Engineer: The target is a chaperone from Pseudomonadota, possibly just one domain of it: MTQTAIKKAASAAGSQSALARHLKVTPQAVQKMCATGRVPAERVLDIERLTGVHRSELRPDLYPSIPEEAGCCDAKYARHSFAPVVN

The starting design is an antibody Fv, numbered sequentially along each chain: VH: QVQLVQSGAEVKKPGSSVKVSCKASGGSIDGVVYSWVRQAPGQGLEYLGEVKLLLDIINYNKKFKGRVTITADKSTSTAYMELSSLRSEDTAVYYCARLRARYYGGRTSKYYWGQGTMVTVSS VL: DVVMTQSPLSLPVTLGQPASISCRSSQSLYHEFFGLLLNWFQQRPGQSPRRLIYKASNRASGVPDRFSGSGSGTDFTLKISRVEAEDVGVYYCMQSRQFPHTFGQGTKLEIK

How does it sit on the target?

Analyst: It has no reliable placement. All structures and outcomes here are model predictions, untested by experiment.

Engineer: What is the verdict on heavy K52E with light S61T?

Analyst: Detrimental, by prediction. Heavy 52 reverses its charge in CDR-H2, and light 61 gains a methyl in CDR-L2. Neither design docks convincingly, so contacts offer no explanation.

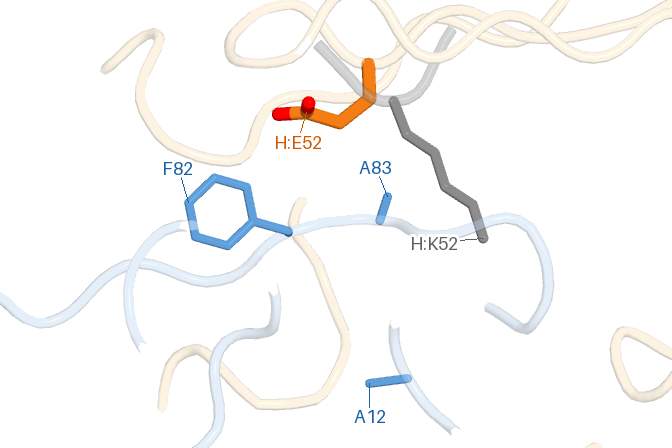
Heavy K52E near target A12, F82 and A83, with the old side chain gray, the new one orange and target residues blue. Throughout, dashed lines are the polar contacts of just the one model drawn; the description keeps to bonds found in a majority of the models.

Engineer: Does heavy L55F strengthen the predicted hold?

Analyst: No, modelled binding gets weaker. An aromatic ring replaces leucine in CDR-H2, but the placement stays too uncertain to say why that hurts.

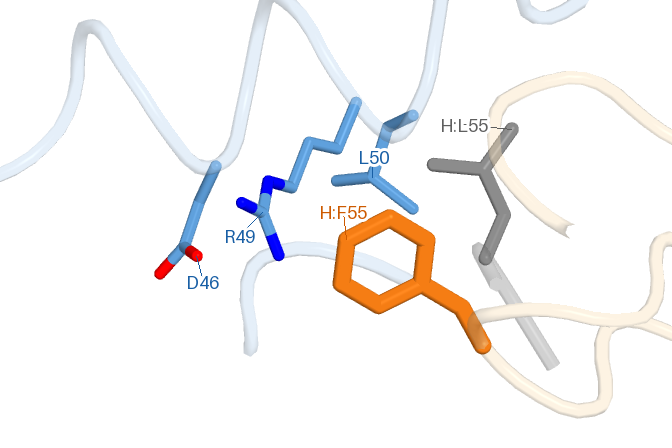
Heavy L55F near target D46, R49 and L50, with the old binder overlaid on the new pose.

Engineer: Does heavy Y104G with light L37Q reduce predicted affinity?

Analyst: No, predicted affinity rises sharply, and both changes are kept. A defined pose emerges, with heavy G104 in CDR-H3 grazing target H54 and E57, while light Q37 makes no lasting contact. Removing the ring may let the loop settle, though neither change is isolated.

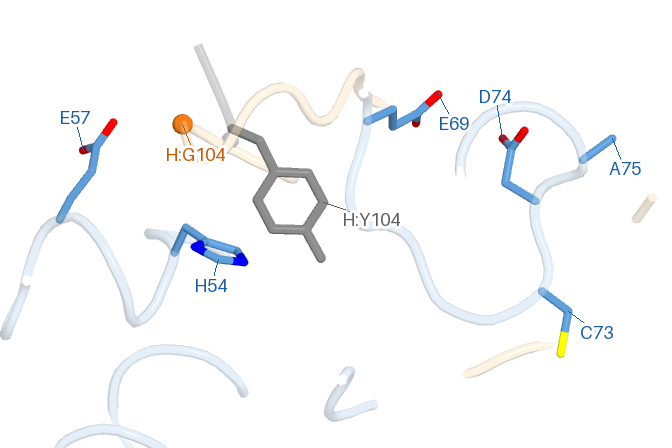
Heavy Y104G near target H54, E57 and E69.

Engineer: Where does light F33Y with light F99L stand against the best design so far?

Analyst: Ahead in predicted binding, so both carry forward. Light Y33 in CDR-L1 lies against target T4, K7, K8 and S11, as phenylalanine does; light 99 has no stable contact either way. Heavy K52 gains a hydrogen bond to target A12's backbone, and heavy R107 trades its links with target E48 and G52 for I66's backbone. The added hydroxyl may suit that polar patch, but either change could be responsible.

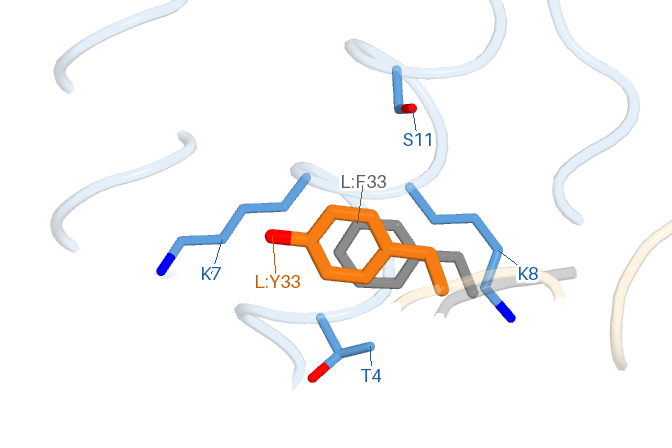
Light F33Y near target T4, K7, K8 and S11.

Engineer: Your verdict on heavy K52N with heavy Y103H?

Analyst: Predicted to be severely detrimental, and the pose becomes unreliable. Heavy K52 reaches target A12, while heavy Y103 rests against target K8, G52 and V53 and pairs its backbone with G52 and H54. Smaller replacements may fail to sustain either attachment.

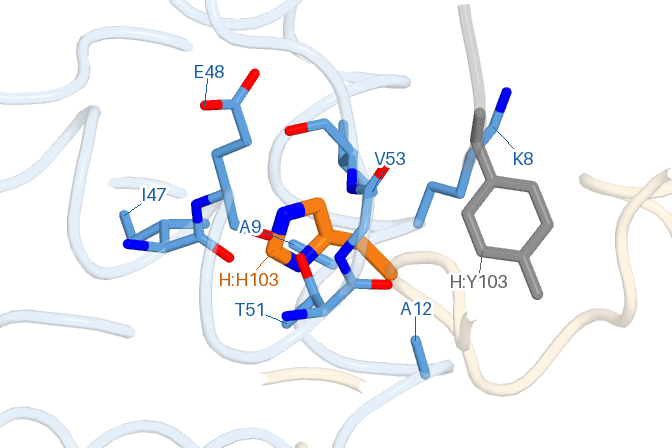
Heavy Y103H overlaid on the earlier pose, near target K8, G52 and V53.

Engineer: Does heavy R102S strengthen modelled binding?

Analyst: No, it is predicted to weaken. Arginine's salt bridge to target E68 gives way to a glancing contact with G52. Heavy R107 also leaves target E68 and I66 for E48. Serine probably lacks the charge and reach needed here.

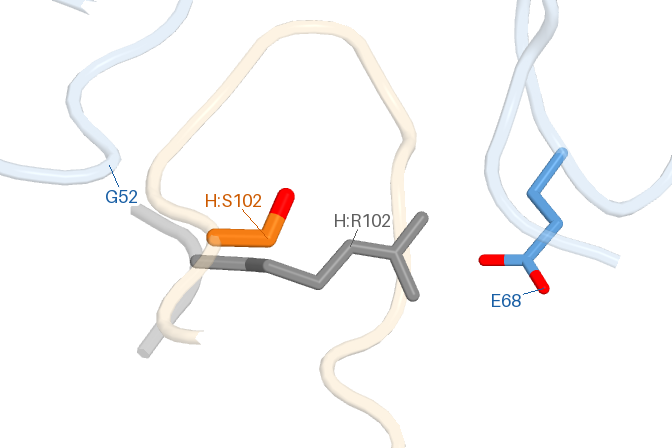
Heavy R102S near target G52 and E68.

Engineer: Does heavy L55V with light Y33F lower expected affinity?

Analyst: Yes, expected affinity falls steeply. Both positions retain their contacts, including heavy 55's with target A13, H22 and L50. Heavy D30 loses its salt bridge to target R49 and heavy R107 switches partners, but the local contacts don't explain so large a drop.

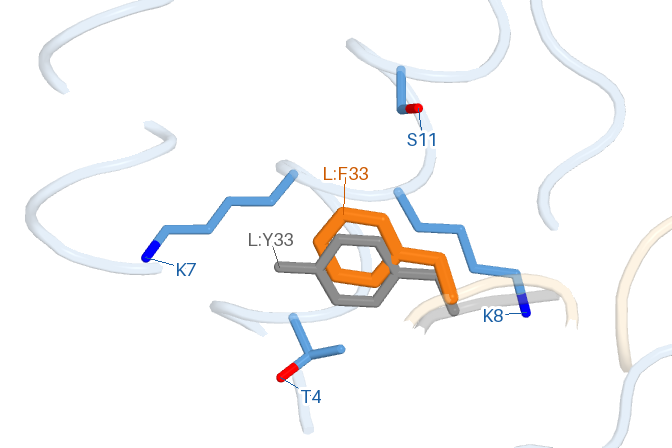
Light Y33F near target T4, K7, K8 and S11, with the old binder overlaid on the new pose.

Engineer: Where does the candidate with light H31F and light F34W stand?

Analyst: Behind the best design so far, by prediction. Light 31 still skims target S11. Tryptophan keeps target K8 and A12 and adds packing and a hydrogen bond with S11. However, the pose moves: heavy Y103 loses target K8, and light Y33 loses target S11. The larger ring may displace its neighbours.

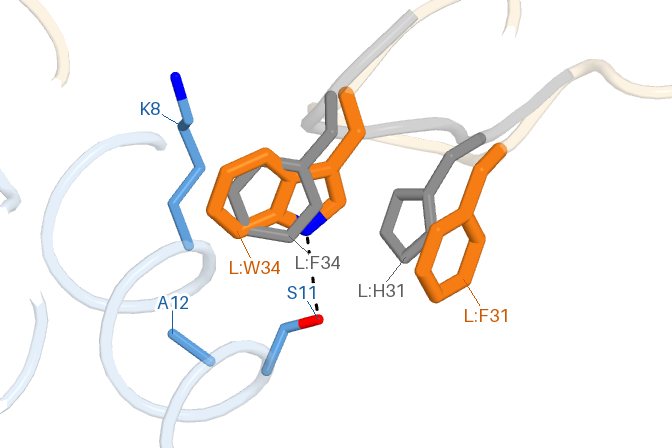
Light F34W and H31F near target K8, S11 and A12.

Engineer: Verdict on heavy R102S with heavy Y111M?

Analyst: Detrimental in the model. The bridge to target E68 disappears, and neither residue at heavy 111 engages the target consistently. The binder shifts, bringing heavy I57 against target A13, apparently without compensating for the bridge.

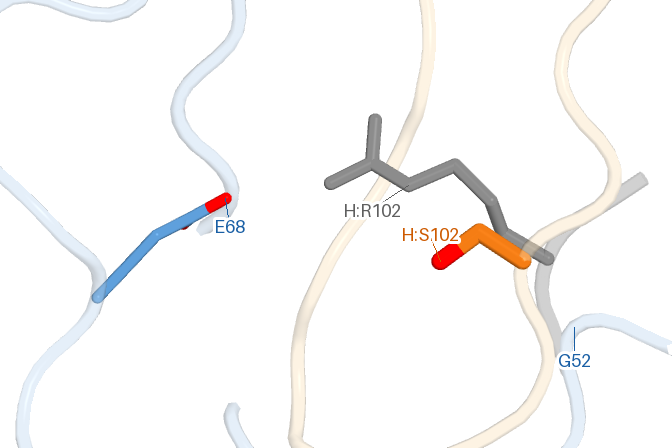
Heavy R102S beside target G52 and E68.

Engineer: Does heavy D56G tighten the predicted grip?

Analyst: No, computed binding weakens. Either residue only brushes target H22, while heavy R107 moves from target I66 to E48 and G52. Glycine might loosen CDR-H2, but the contacts give no clear cause.

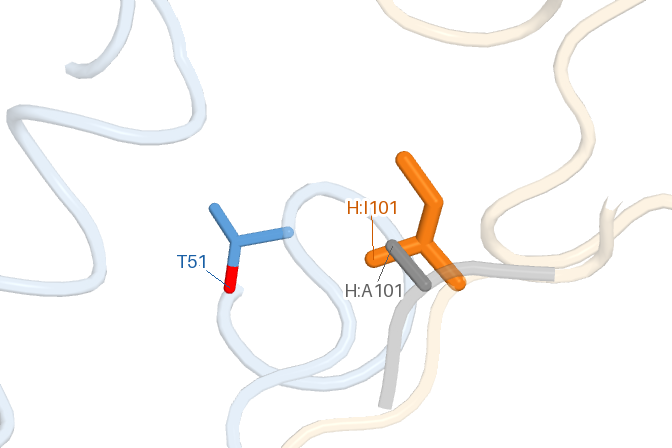
Heavy D56G cannot be placed here.

Engineer: Does heavy A101I with light H31L lower computed affinity?

Analyst: Yes, computed affinity drops. Heavy 101 still only grazes target T51 and G52, so the extra bulk seems to buy nothing. Light 31 and light Y33 both lose target S11, and heavy K52 loses its bond to target A12.

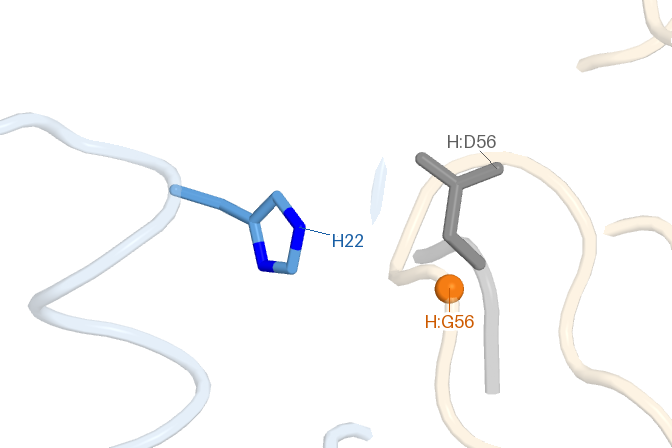
Heavy D56G near target H22.

Engineer: Where does heavy I57M with heavy Y103Q stand?

Analyst: Far behind in predicted binding. Methionine extends a faint contact into packing against target A13 and G14. Glutamine preserves the backbone pairing and target V53 contact, but stops packing against target K8 and G52, and the pose moves. This suggests the tyrosine ring matters, though methionine may share the blame.

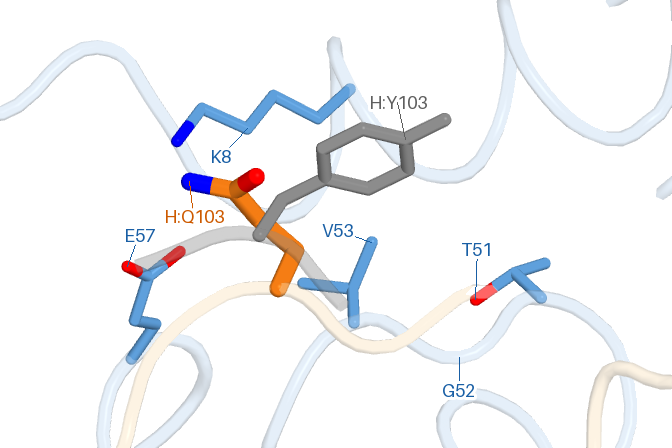
Heavy Y103Q near target K8, G52 and V53.

Engineer: Your verdict on heavy R102S with light Y33F?

Analyst: Predicted to be detrimental. Light 33 keeps its neighbours, but the pose shifts and heavy 102 and R107 both lose target E68. Heavy R102S loses on its own, so the hydroxyl's contribution remains unclear.

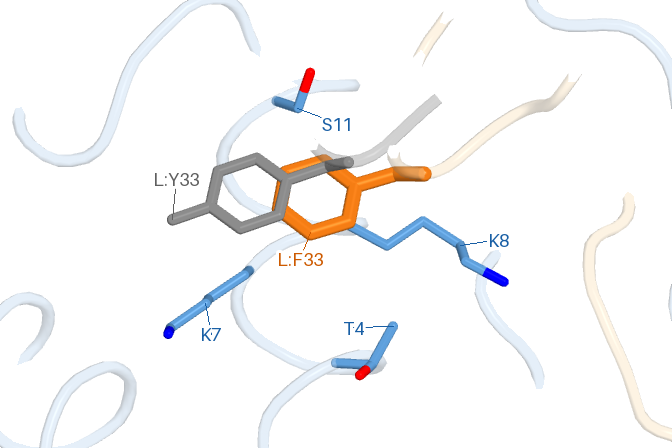
Light Y33F near target T4, K7, K8 and S11.

Engineer: Does heavy G31S strengthen the modelled hold?

Analyst: Yes, predicted binding strengthens, and the change is kept. Serine in CDR-H1 preserves the backbone hydrogen bond with target R49 and adds packing against T51, plausibly filling a small gap. The pose adjusts, and heavy R107 returns from target I66 to E48 and G52, although losing candidates show that switch too.

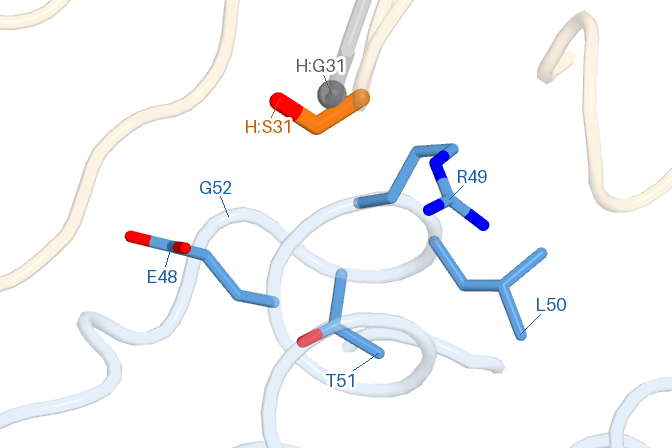
Heavy G31S near target R49, L50 and T51.

Engineer: Does heavy L55Y with heavy G104L reduce predicted affinity?

Analyst: Yes, predicted affinity plunges, and no dependable pose remains. Heavy L55 fits against target A13, H22 and L50, and heavy G104 skims target H54 and E57. Extra bulk could crowd either site.

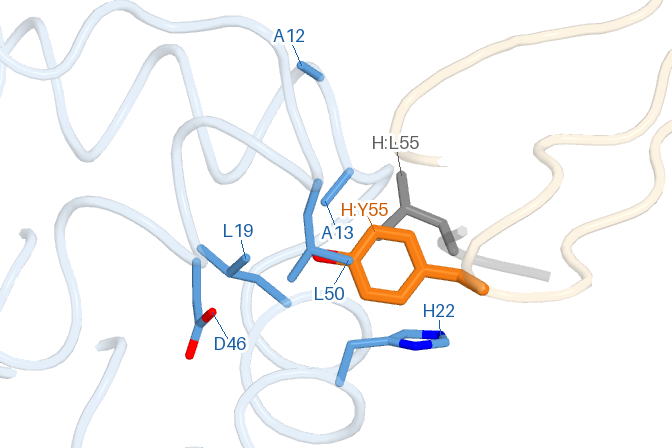
Heavy L55Y overlaid on the earlier pose, near target A13, H22 and L50.

Engineer: Where does heavy G104F with heavy G105T stand against the best design so far?

Analyst: Far behind, by prediction. Phenylalanine settles against target H54 and S65, while threonine retains only a faint contact with target E57. The binder moves, and heavy R107 loses target E48, G52 and H54. The glycines may permit a turn that positions this arginine.

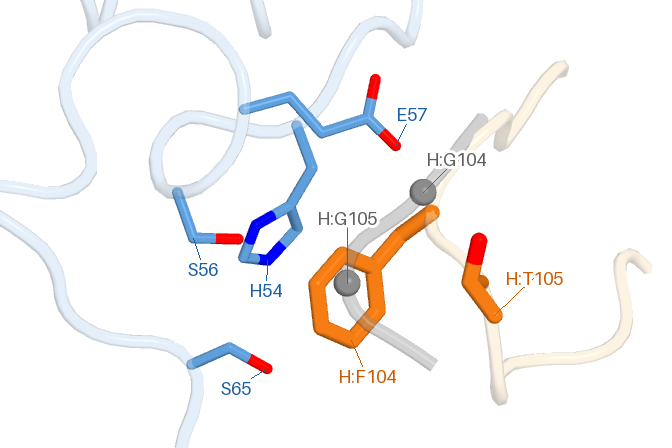
Heavy G104F and G105T near target H54, E57 and S65.

Engineer: Verdict on heavy R107N with light F34K?

Analyst: Strongly detrimental in the model. Asparagine loses the salt bridge to target E48 and the bond to G52, merely grazing H54. Lysine gives up the ring's packing against target K8, S11 and A12, perhaps repelled by K8. As the pose moves, heavy D30, S31 and Y103 lose contacts too.

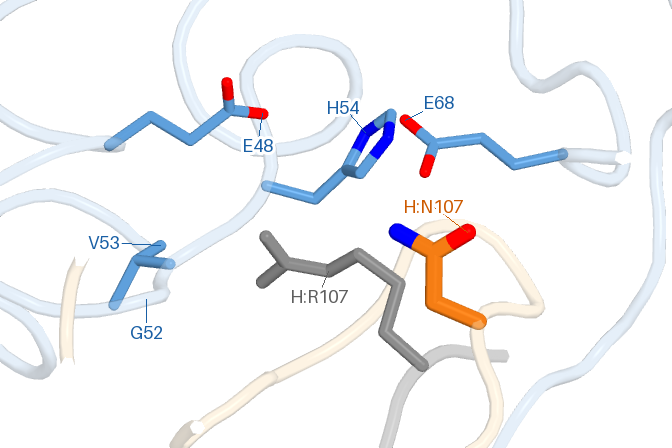
Heavy R107N near target E48, G52 and H54.

Engineer: Does heavy L54H with heavy G105N strengthen predicted binding?

Analyst: No, modelled binding gets much weaker. Histidine swaps packing against target R49 for a hydrogen bond, and asparagine bonds to target H54, S65 and I66's backbone. Yet the pose shifts and heavy D30's bridge to target R49 breaks. The new bonds apparently cannot repay the disturbed fit.

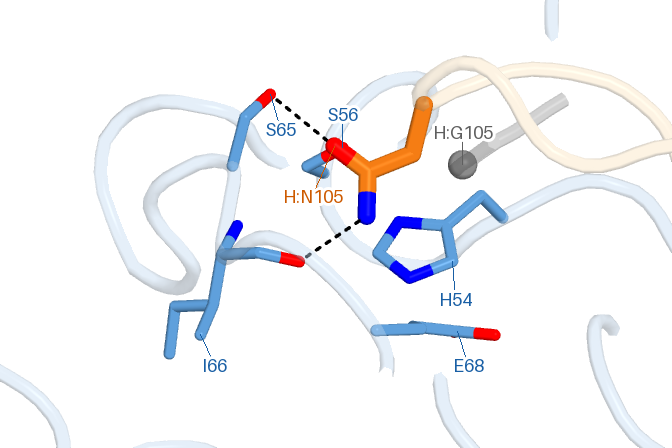
Heavy G105N near target H54, S65 and I66.

Engineer: Which design is best overall?

Analyst: The one carrying heavy G31S and Y104G with light F33Y, L37Q and F99L. It has a confidently modelled interface and is predicted to bind far better than the start: VH: QVQLVQSGAEVKKPGSSVKVSCKASGGSIDSVVYSWVRQAPGQGLEYLGEVKLLLDIINYNKKFKGRVTITADKSTSTAYMELSSLRSEDTAVYYCARLRARYGGGRTSKYYWGQGTMVTVSS VL: DVVMTQSPLSLPVTLGQPASISCRSSQSLYHEYFGLQLNWFQQRPGQSPRRLIYKASNRASGVPDRFSGSGSGTDFTLKISRVEAEDVGVYYCMQSRQLPHTFGQGTKLEIK

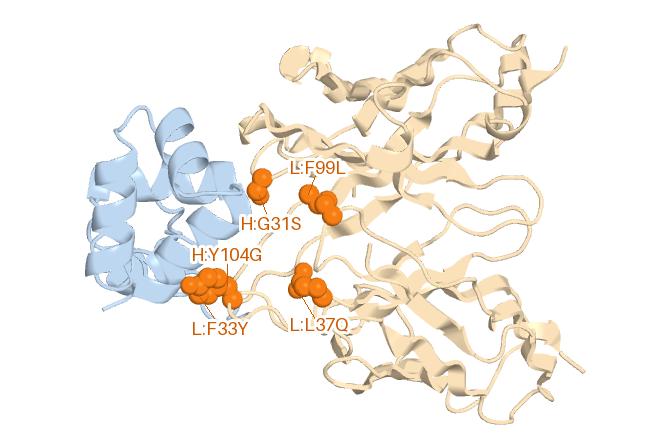
The final complex, with the target pale blue, the binder pale orange and side chains that differ from the start as orange spheres.

Engineer: What does this target want from a binder?

Analyst: The predictions favor tyrosine at heavy 103, against target K8, G52 and V53, followed by glycines at heavy 104 and 105. They favor complementary charges: heavy D30 for target R49, heavy R107 for target E48, and heavy R102, which can reach target E68. A small serine suits heavy 31, and a long lysine at heavy 52 reaches target A12's backbone. Heavy L54 packs against target R49, and heavy L55 against target A13, H22 and L50, with heavy D56 alongside. Aromatic light Y33 and F34 cover the target helix around K8 and S11.

They disfavor enlarging those glycines, shortening the arginines, or trading established packing for extra hydrogen bonds. Many of these preferences come from paired changes, so the clearest evidence is at heavy 31, 55, 56 and 102.